# Fitting a nanobody to a bacterial DUF3850 protein

Our target is a bacterial DUF3850 domain-containing protein, or possibly one domain of it: MVHELKIWPEYFDAVEAGLKTFEIRQDDRGYKSGDVLTLREYDPTEQAYTGRALCRRVTYTSTFAQRAGYVVMALGNIDRSRVNVRTEQTIP

Our starting binder is a nanobody: QVQLQESGGGLVQAGGSLKLSCTASGLNGEILAMGWFRQIARKKREFVASIATILDLTNYLDSVKGRFIISRDDAKNTLYLQMNSLKPEDTAVYYCAALIEYIEGGRPRESTYWGQGTQVTVSS

Computed backbone of the complex, before any changes:
């Protein structure tokens, strides 16, 4: 499954740099290990996508110590990039 | 105010070892991840290793896998990088980074904080 998600510029930078190896989201889509996230950088001040995007594979999911309905997704690299595959969702 | 202080850098011969430390203080929120980056002169800062404290997961730059070990001591808010089998190519200024979650306007936000860097020099 491939999910398209909005991500704020400062969070995008942390993912790109390798520091942020996870995503925390309300689990409204049934995220599973093996899924691909297309993280599209979205500037909330300009209310527009910036044109940058990253693809990451969900390698592990957990609800441990999370608010009800939320999931933590561990992110790994993938061999090829994917963009613009589904729906948008704002960062919680 | 958030501060990260690196230590443990220095001069070592190829094949040697060093252990870097980074202590976080003045926290305005919860540390979600910490990592090490390095900068070789006139190049972009390069990722070395990270630990996602929320998942207790580690990641490494391929060229350092098996030689470098990242770890942390939560009680001391301290991040470590054990650097073994050092090569001249590992010569760089090493920077500690922390991703911290804090509340702004009633909403969670994340910011990355950086230390001042510590020099590691590996002689042949």
């Amino acid at each position: 499954m491939v999910h398209e998600l909005k991500i704020w510029p400062e969070y995008f930078d942390a993912v790109e740099a390798g520091l942020k190896t996870f995503e925390i989201r309300q689990d409204d889509r049934g995220y599973k290990s093996g899924d691909v996230l297309t993280l599209r950088e979205y500037d909330p001040t300009e209310q527009a996508y910036t044109g940058r995007a990253l693809c990451r594979r969900v390698t592990y999911t957990s609800t441990f110590a999370q608010r009800a309905g939320y999931v933590v997704m561990a992110l790994g690299n993938i061999d090829r990039s994917r963009v613009n595959v589904r729906t948008e969702q704002t960062i919680p | 105010q958030v501060q990260l202080q690196e230590s443990g850098g220095g001069l070592v011969q190829a094949g040697g070892s060093l252990k870097l430390s980074c202590t976080a203080s003045g926290l305005n929120g919860e540390i979600l991840a910490m990592g090490w980056f390095r900068q070789i002169a006139r190049k972009k800062r390069e990722f070395v290793a990270s630990i996602a404290t929320i998942l207790d997961l580690t990641n490494y730059l391929d060229s350092v896998k098996g030689r470098f070990i990242i770890s942390r001591d939560d009680a001391k808010n301290t991040l470590y990088l054990q650097m073994n089998s050092l090569k001249p190519e590992d010569t760089a200024v090493y920077y500690c980074a922390a991703l911290i979650e804090y509340i702004e306007g009633g909403r969670p936000r994340e910011s990355t904080y950086w230390g001042q860097g510590t020099q590691v020099t590996v002689s042949s």

Let's look at the site. At its center is a target loop running from G18 to T21, which leads into F22 on a strand. To one side lie W8 and a helical stretch carrying E10, Y11, A14 and A17. To the other are strand residues including I24, Y60, V72 and A74, and a separate loop supplies R67.

The nanobody covers the center with CDR1, the framework residues F37 and F47, and L99 of CDR3. Its CDR2 reaches across the strands, while R109 and E110 of CDR3 face the helix. Numbering runs sequentially along each chain, without an antibody numbering scheme.

Every structure and outcome here is computed, with predicted complexes judged at their interface, and nothing is measured. Each round edits the current lead, our best design so far, and is compared with it.

## The central loop and its surroundings

Round 1 is A33L, and the variant shows a loss in predicted affinity. In the current lead, A33 of CDR1 rests against the target's L19. With leucine there, the complex has no reliable modelled arrangement. Leucine is hydrophobic like its intended neighbor's side chain, but it is much larger than alanine, so I infer that space is short.

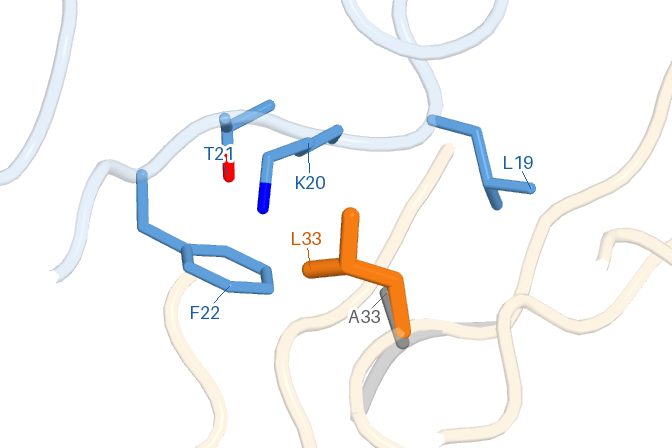
A33L is overlaid on the earlier pose near the target's L19, K20, T21 and F22, with the old side chain gray, the new one orange and target residues blue. Here and below, any dashes link polar atoms that lie close in one sampled model; the discussion ignores those that don't recur across predictions.

Round 2 is G35L+L99E+R109K, which I'd call a heavy loser for predicted binding. Beforehand, the binder's G35 grazes the target's L19, its L99 lies against the target's L19, K20 and F22, and its R109 forms a salt bridge with the target's E10. Afterward, there is no dependable pose. Added bulk at 35 and a charge at 99 could both disturb the center, but we cannot separate the edits.

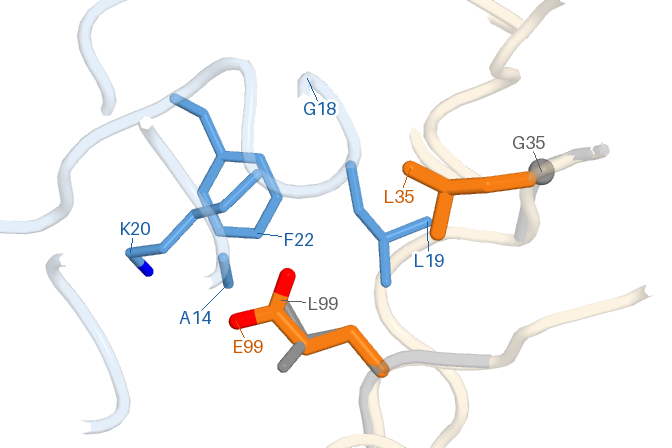
L99E and G35L are overlaid on the earlier pose beside the target's G18, L19, K20 and F22.

Round 3 tries D56S in CDR2, and against the current lead it is computed to be about equivalent. Neither aspartate nor serine holds a lasting contact with the target, which probably explains why the charge is dispensable. The neighboring binder residue L57 picks up the target's A74, with no clear benefit.

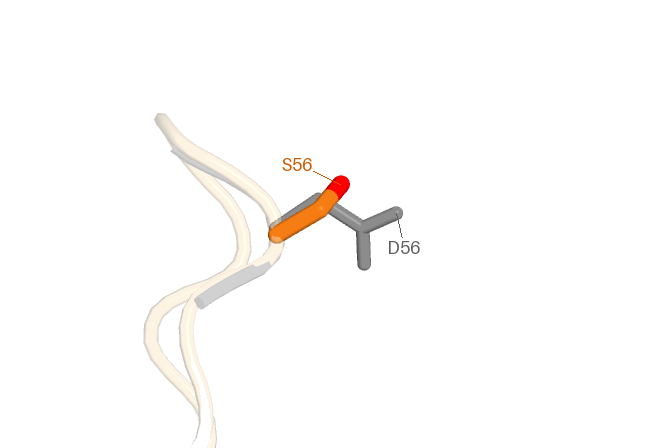
D56S is shown with no target residue close enough to be drawn.

Round 4 is A33S, whose predicted engagement with the target likely remains steady. Serine keeps alanine's contact with the target's L19 and adds a hydrogen bond to that residue's backbone, while the binder's L57 again meets the target's A74. A new hydrogen bond need not pay, since a hydroxyl gives up water to make it. Taken with A33L, this suggests that size matters more than polarity here.

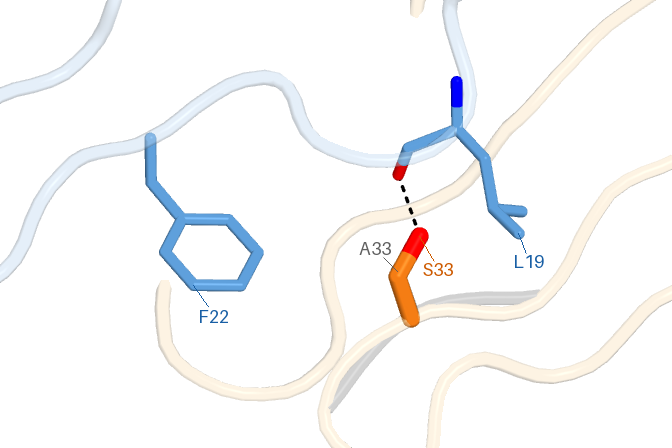
A33S is shown beside the target's L19 and F22.

Round 5 combines L32P+A33S+R109E, for a large loss in predicted affinity. The original residues meet the target's F22, L19 and E10, respectively, and the variant cannot be placed with confidence. A33S is tolerated alone, so suspicion falls on the others. Proline may distort CDR1, and glutamate at 109 may repel the target's E10, but neither is tested separately.

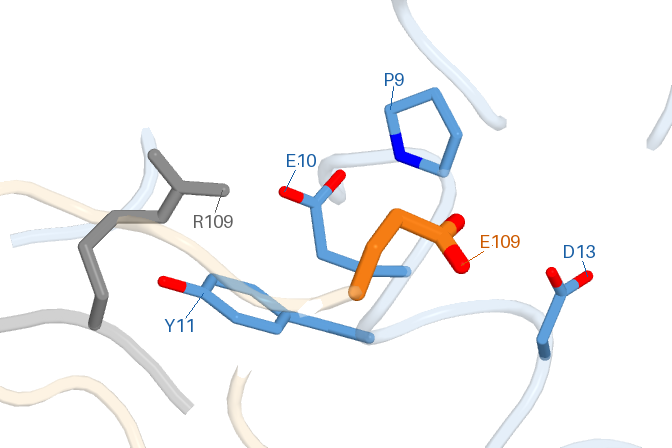
R109E is overlaid on the earlier pose near the target's E10, Y11 and D13.

Round 6 is G35L+L55T+L99Y, and I'd call it a loser for modelled binding by a wide margin. Again no trustworthy pose emerges. These edits enlarge the binder's residues at 35 and 99, both next to the target's L19, and make L55, which lies on the target's V72 and A74, shorter and more polar. Crowding and lost hydrophobic contact are both plausible, and no single edit can take the blame.

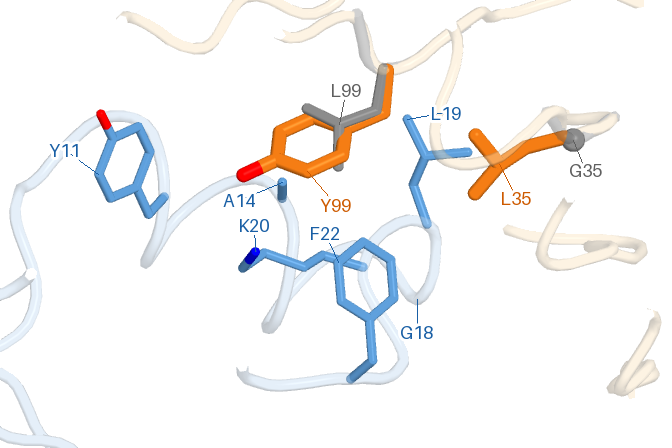
L99Y and G35L are overlaid on the earlier pose near the target's A14, L19, K20 and F22.

## The G18 backbone and the R67 edge

Round 7 brings S50T in CDR2, predicted to be roughly level with the current lead. Serine hydrogen-bonds to the backbone of the target's G18, whereas threonine, with its extra methyl group, leans on the target's L19. That leucine also gains the binder's A97 as a partner and loses A33. The exchanges seem to cancel, and the starting design remains our lead.

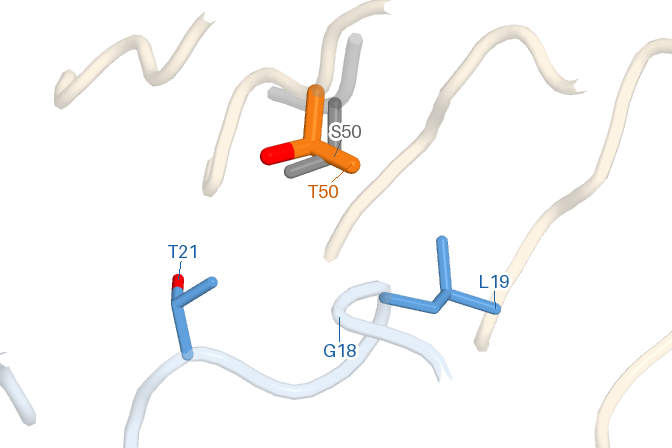
S50T is shown with the target's G18, L19 and T21.

Round 8 is P108Y in CDR3, and this variant's predicted engagement with the target likely intensifies. Proline only brushes the target's Y11, while tyrosine settles against the target's R67. An aromatic ring offers a broad face to arginine's flat, positively charged end, which plausibly accounts for the gain. P108Y joins the current lead.

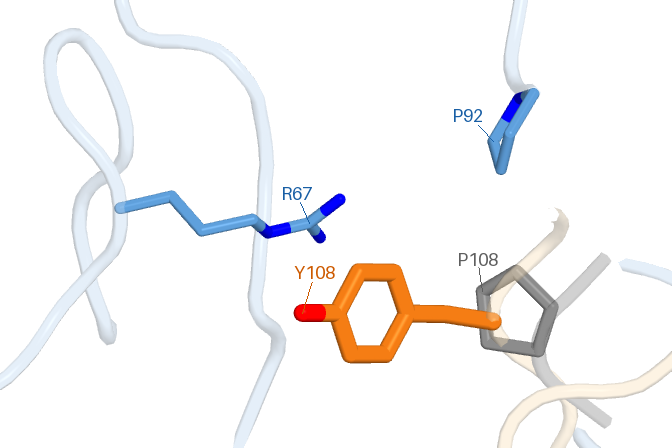
P108Y is shown with the target's R67 and P92.

Round 9 tries S50D, and predicted affinity drops sharply. Where serine donates a hydrogen bond to the target's G18 backbone, aspartate leaves us without a credible pose. Threonine is tolerated without that bond, so its loss alone is a poor explanation. More likely, a negative charge is costly so close to the loop's backbone oxygens and the hydrophobic L19.

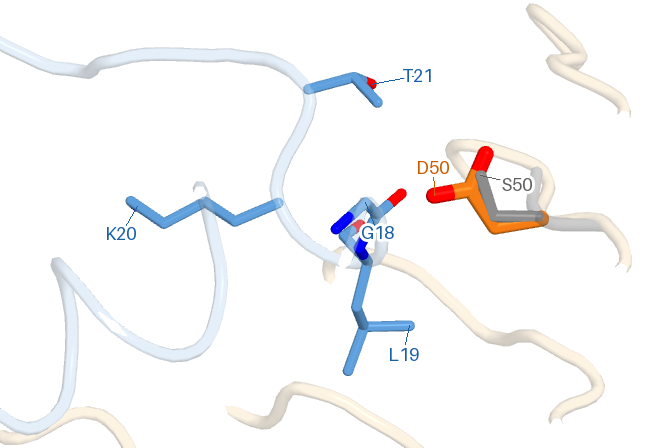
S50D is overlaid on the earlier pose beside the target loop from G18 to T21.

Round 10 is Y108I, which I'd call a loser for predicted binding. Isoleucine gives up tyrosine's contact with the target's R67 and only skims the target's Y11, much as proline does. Hydrophobicity alone apparently falls short, and the ring's reach or flat shape seems to matter. We keep tyrosine.

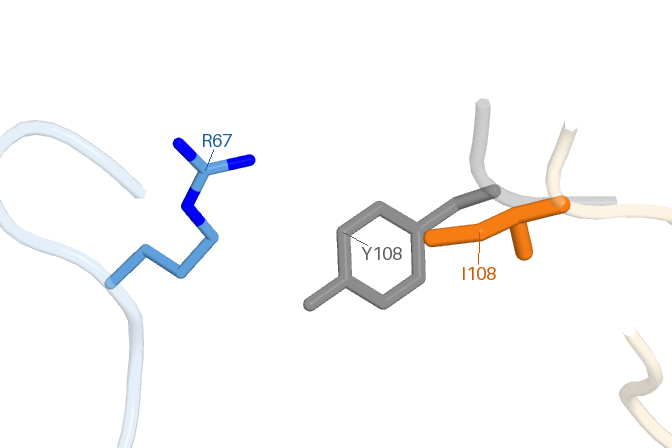
Y108I is shown with the target's R67.

## Around E10, R67 and the outer strands

Round 11 is S111H in CDR3, and it is computed to be better than the current lead. Serine has only glancing contact with the target's E10. Histidine both lies against that glutamate and hydrogen-bonds to it, as suits a ring that can donate to a carboxylate. Elsewhere, the binder's S50 and N59 gain contacts with the target's L19 and T21, respectively, so the benefit may extend beyond one position. We carry S111H forward alongside P108Y.

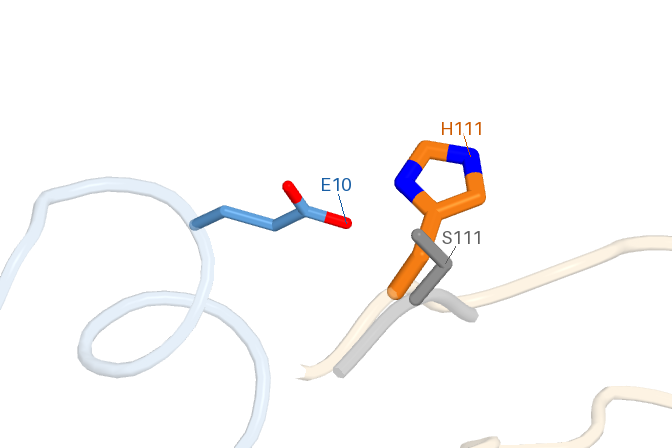
S111H is shown beside the target's E10.

Round 12 is Y108F, and we expect engagement with the target to stay about steady. Phenylalanine rests on the target's R67 as tyrosine does, and the binder's E101 gains a salt bridge to that arginine without a clear net benefit. The hydroxyl looks optional, which supports the ring as the useful feature. The current lead retains Y108.

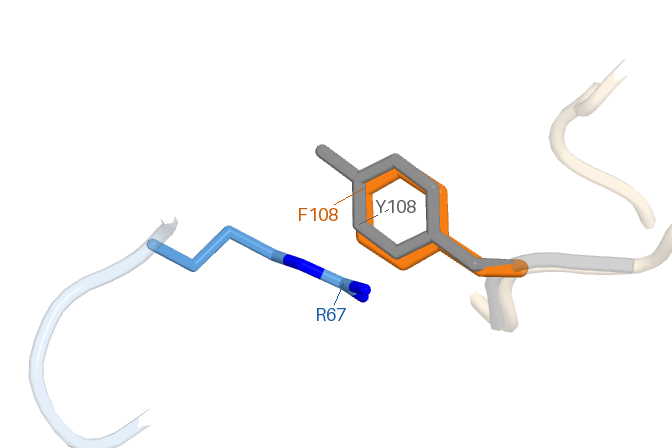
Y108F is shown with the target's R67.

Round 13 tries L57R in CDR2, for a steep loss in predicted affinity. In the current lead, this leucine lies against the target's Y60. The arginine variant has no reliable placement. Arginine can pair well with aromatic rings, but here a long, charged side chain may be hard to accommodate against the largely hydrophobic strand surface.

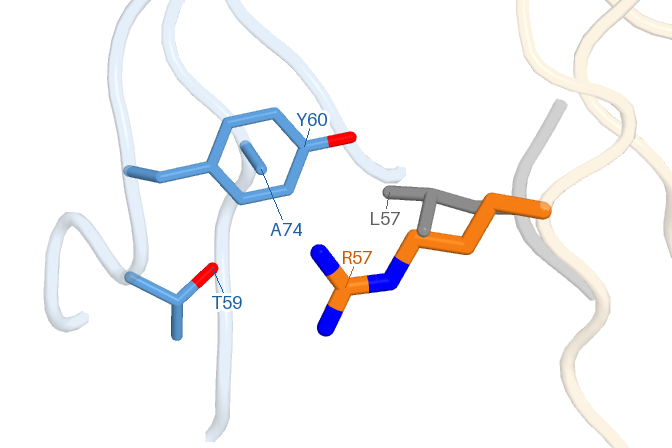
L57R is overlaid on the earlier pose near the target's T59, Y60 and A74.

Round 14 is H111Y, and I'd call it a major loser for predicted binding. Histidine's close, hydrogen-bonded fit with the target's E10 gives way to an uncertain pose for the whole binder. Tyrosine also has a ring and a donor, but it is larger and holds that donor farther out, so I suspect a geometric mismatch.

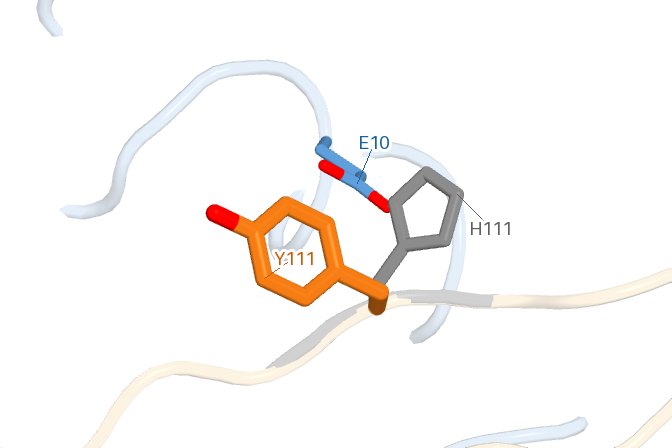
H111Y is overlaid on the earlier pose beside the target's E10.

Round 15 is H111Q, modelled as worse than the current lead. Glutamine could donate a hydrogen bond, yet it keeps no steady hold on the target's E10. The contacts of the binder's S50 and N59 with the target's L19 and T21 also disappear. Histidine's compact, rigid ring seems to place a donor in a way that serine, tyrosine and glutamine do not match, and H111 stays.

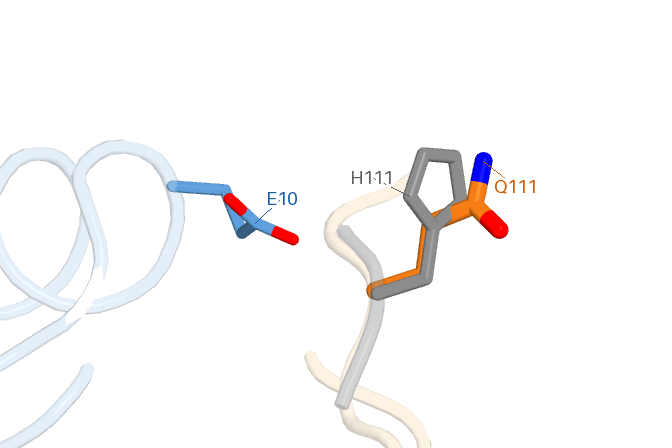
H111Q is shown with the target's E10.

## The F22 strand and the groove by Y11

Round 16 combines E30S+I54P+T58I, and predicted engagement with the target likely grows stronger. Binder positions 30 and 58 make no persistent target contact before or after. At 54, isoleucine touches the target's F22, I24 and V72, while proline keeps only F22. The binder's L57 gains the target's T21, but S50 and N59 lose their contacts with the target's L19 and T21.

These contacts do not explain the improvement. Proline might stiffen CDR2 in a useful shape, though no edit here is isolated. All three enter the current lead.

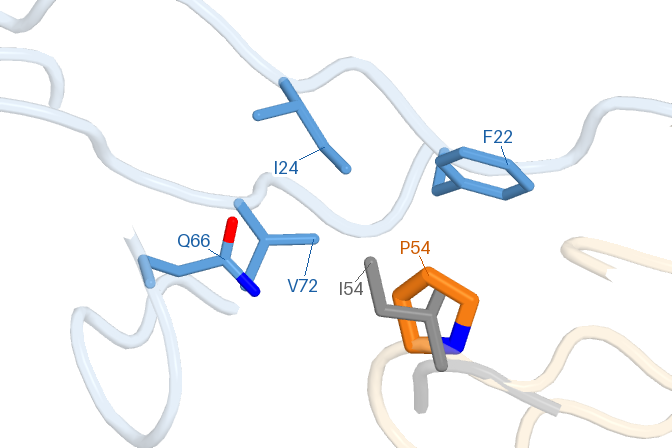
I54P is shown with the target's F22, I24 and V72.

Round 17 is E110Y in CDR3, and the variant suffers a large loss in predicted affinity. Both residues touch the target's Y11 and make a backbone hydrogen bond with it. However, glutamate forms a salt bridge with the target's K20, while tyrosine merely rests against that lysine. The lost charge pairing is the likeliest cause, and we keep E110.

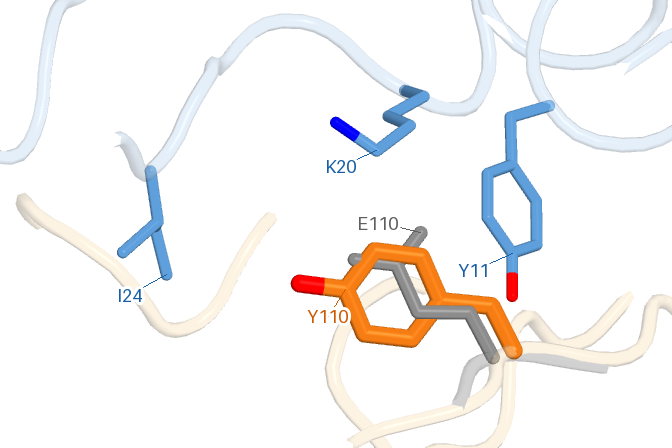
E110Y is shown with the target's Y11, K20 and I24.

## What this target wants

The best design overall comes from round 16 and carries E30S+I54P+T58I+P108Y+S111H. It is predicted to bind far better than the start, with a confidently modelled interface.

Its sequence is: QVQLQESGGGLVQAGGSLKLSCTASGLNGSILAMGWFRQIARKKREFVASIATPLDLINYLDSVKGRFIISRDDAKNTLYLQMNSLKPEDTAVYYCAALIEYIEGGRYREHTYWGQGTQVTVSS

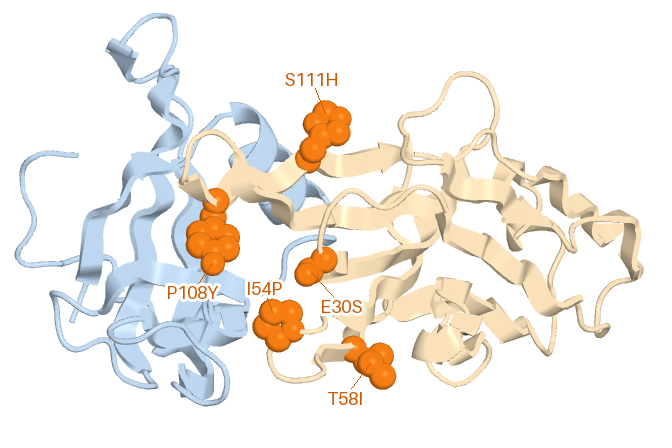
The final complex shows the target in pale blue and the binder in pale orange, with side chains that differ from the start as orange spheres.

At the center, the predictions favor a close, mostly hydrophobic fit. The binder's A33, F37, A97 and L99 surround the target's L19, and its L32, A52, P54 and L99 meet the target's F22. Position 33 suits a small residue, alanine or serine, and position 50 a small, neutral one, serine or threonine. Across the strands, the binder's L55 and L57 supply hydrophobic cover around the target's A74.

In CDR3, the predictions favor an aromatic ring at 108 for the target's R67, glutamate at 110 for its K20, and histidine at 111 for its E10. The binder's R109 ends up against the target's W8, so its original salt bridge is not a fixed feature.

They disfavor leucine at 33, aspartate at 50, arginine at 57, isoleucine at 108, tyrosine at 110, and tyrosine or glutamine at 111. Edits at 32, 35, 55, 99 and 109 fare badly only in combinations, so those warnings are less certain.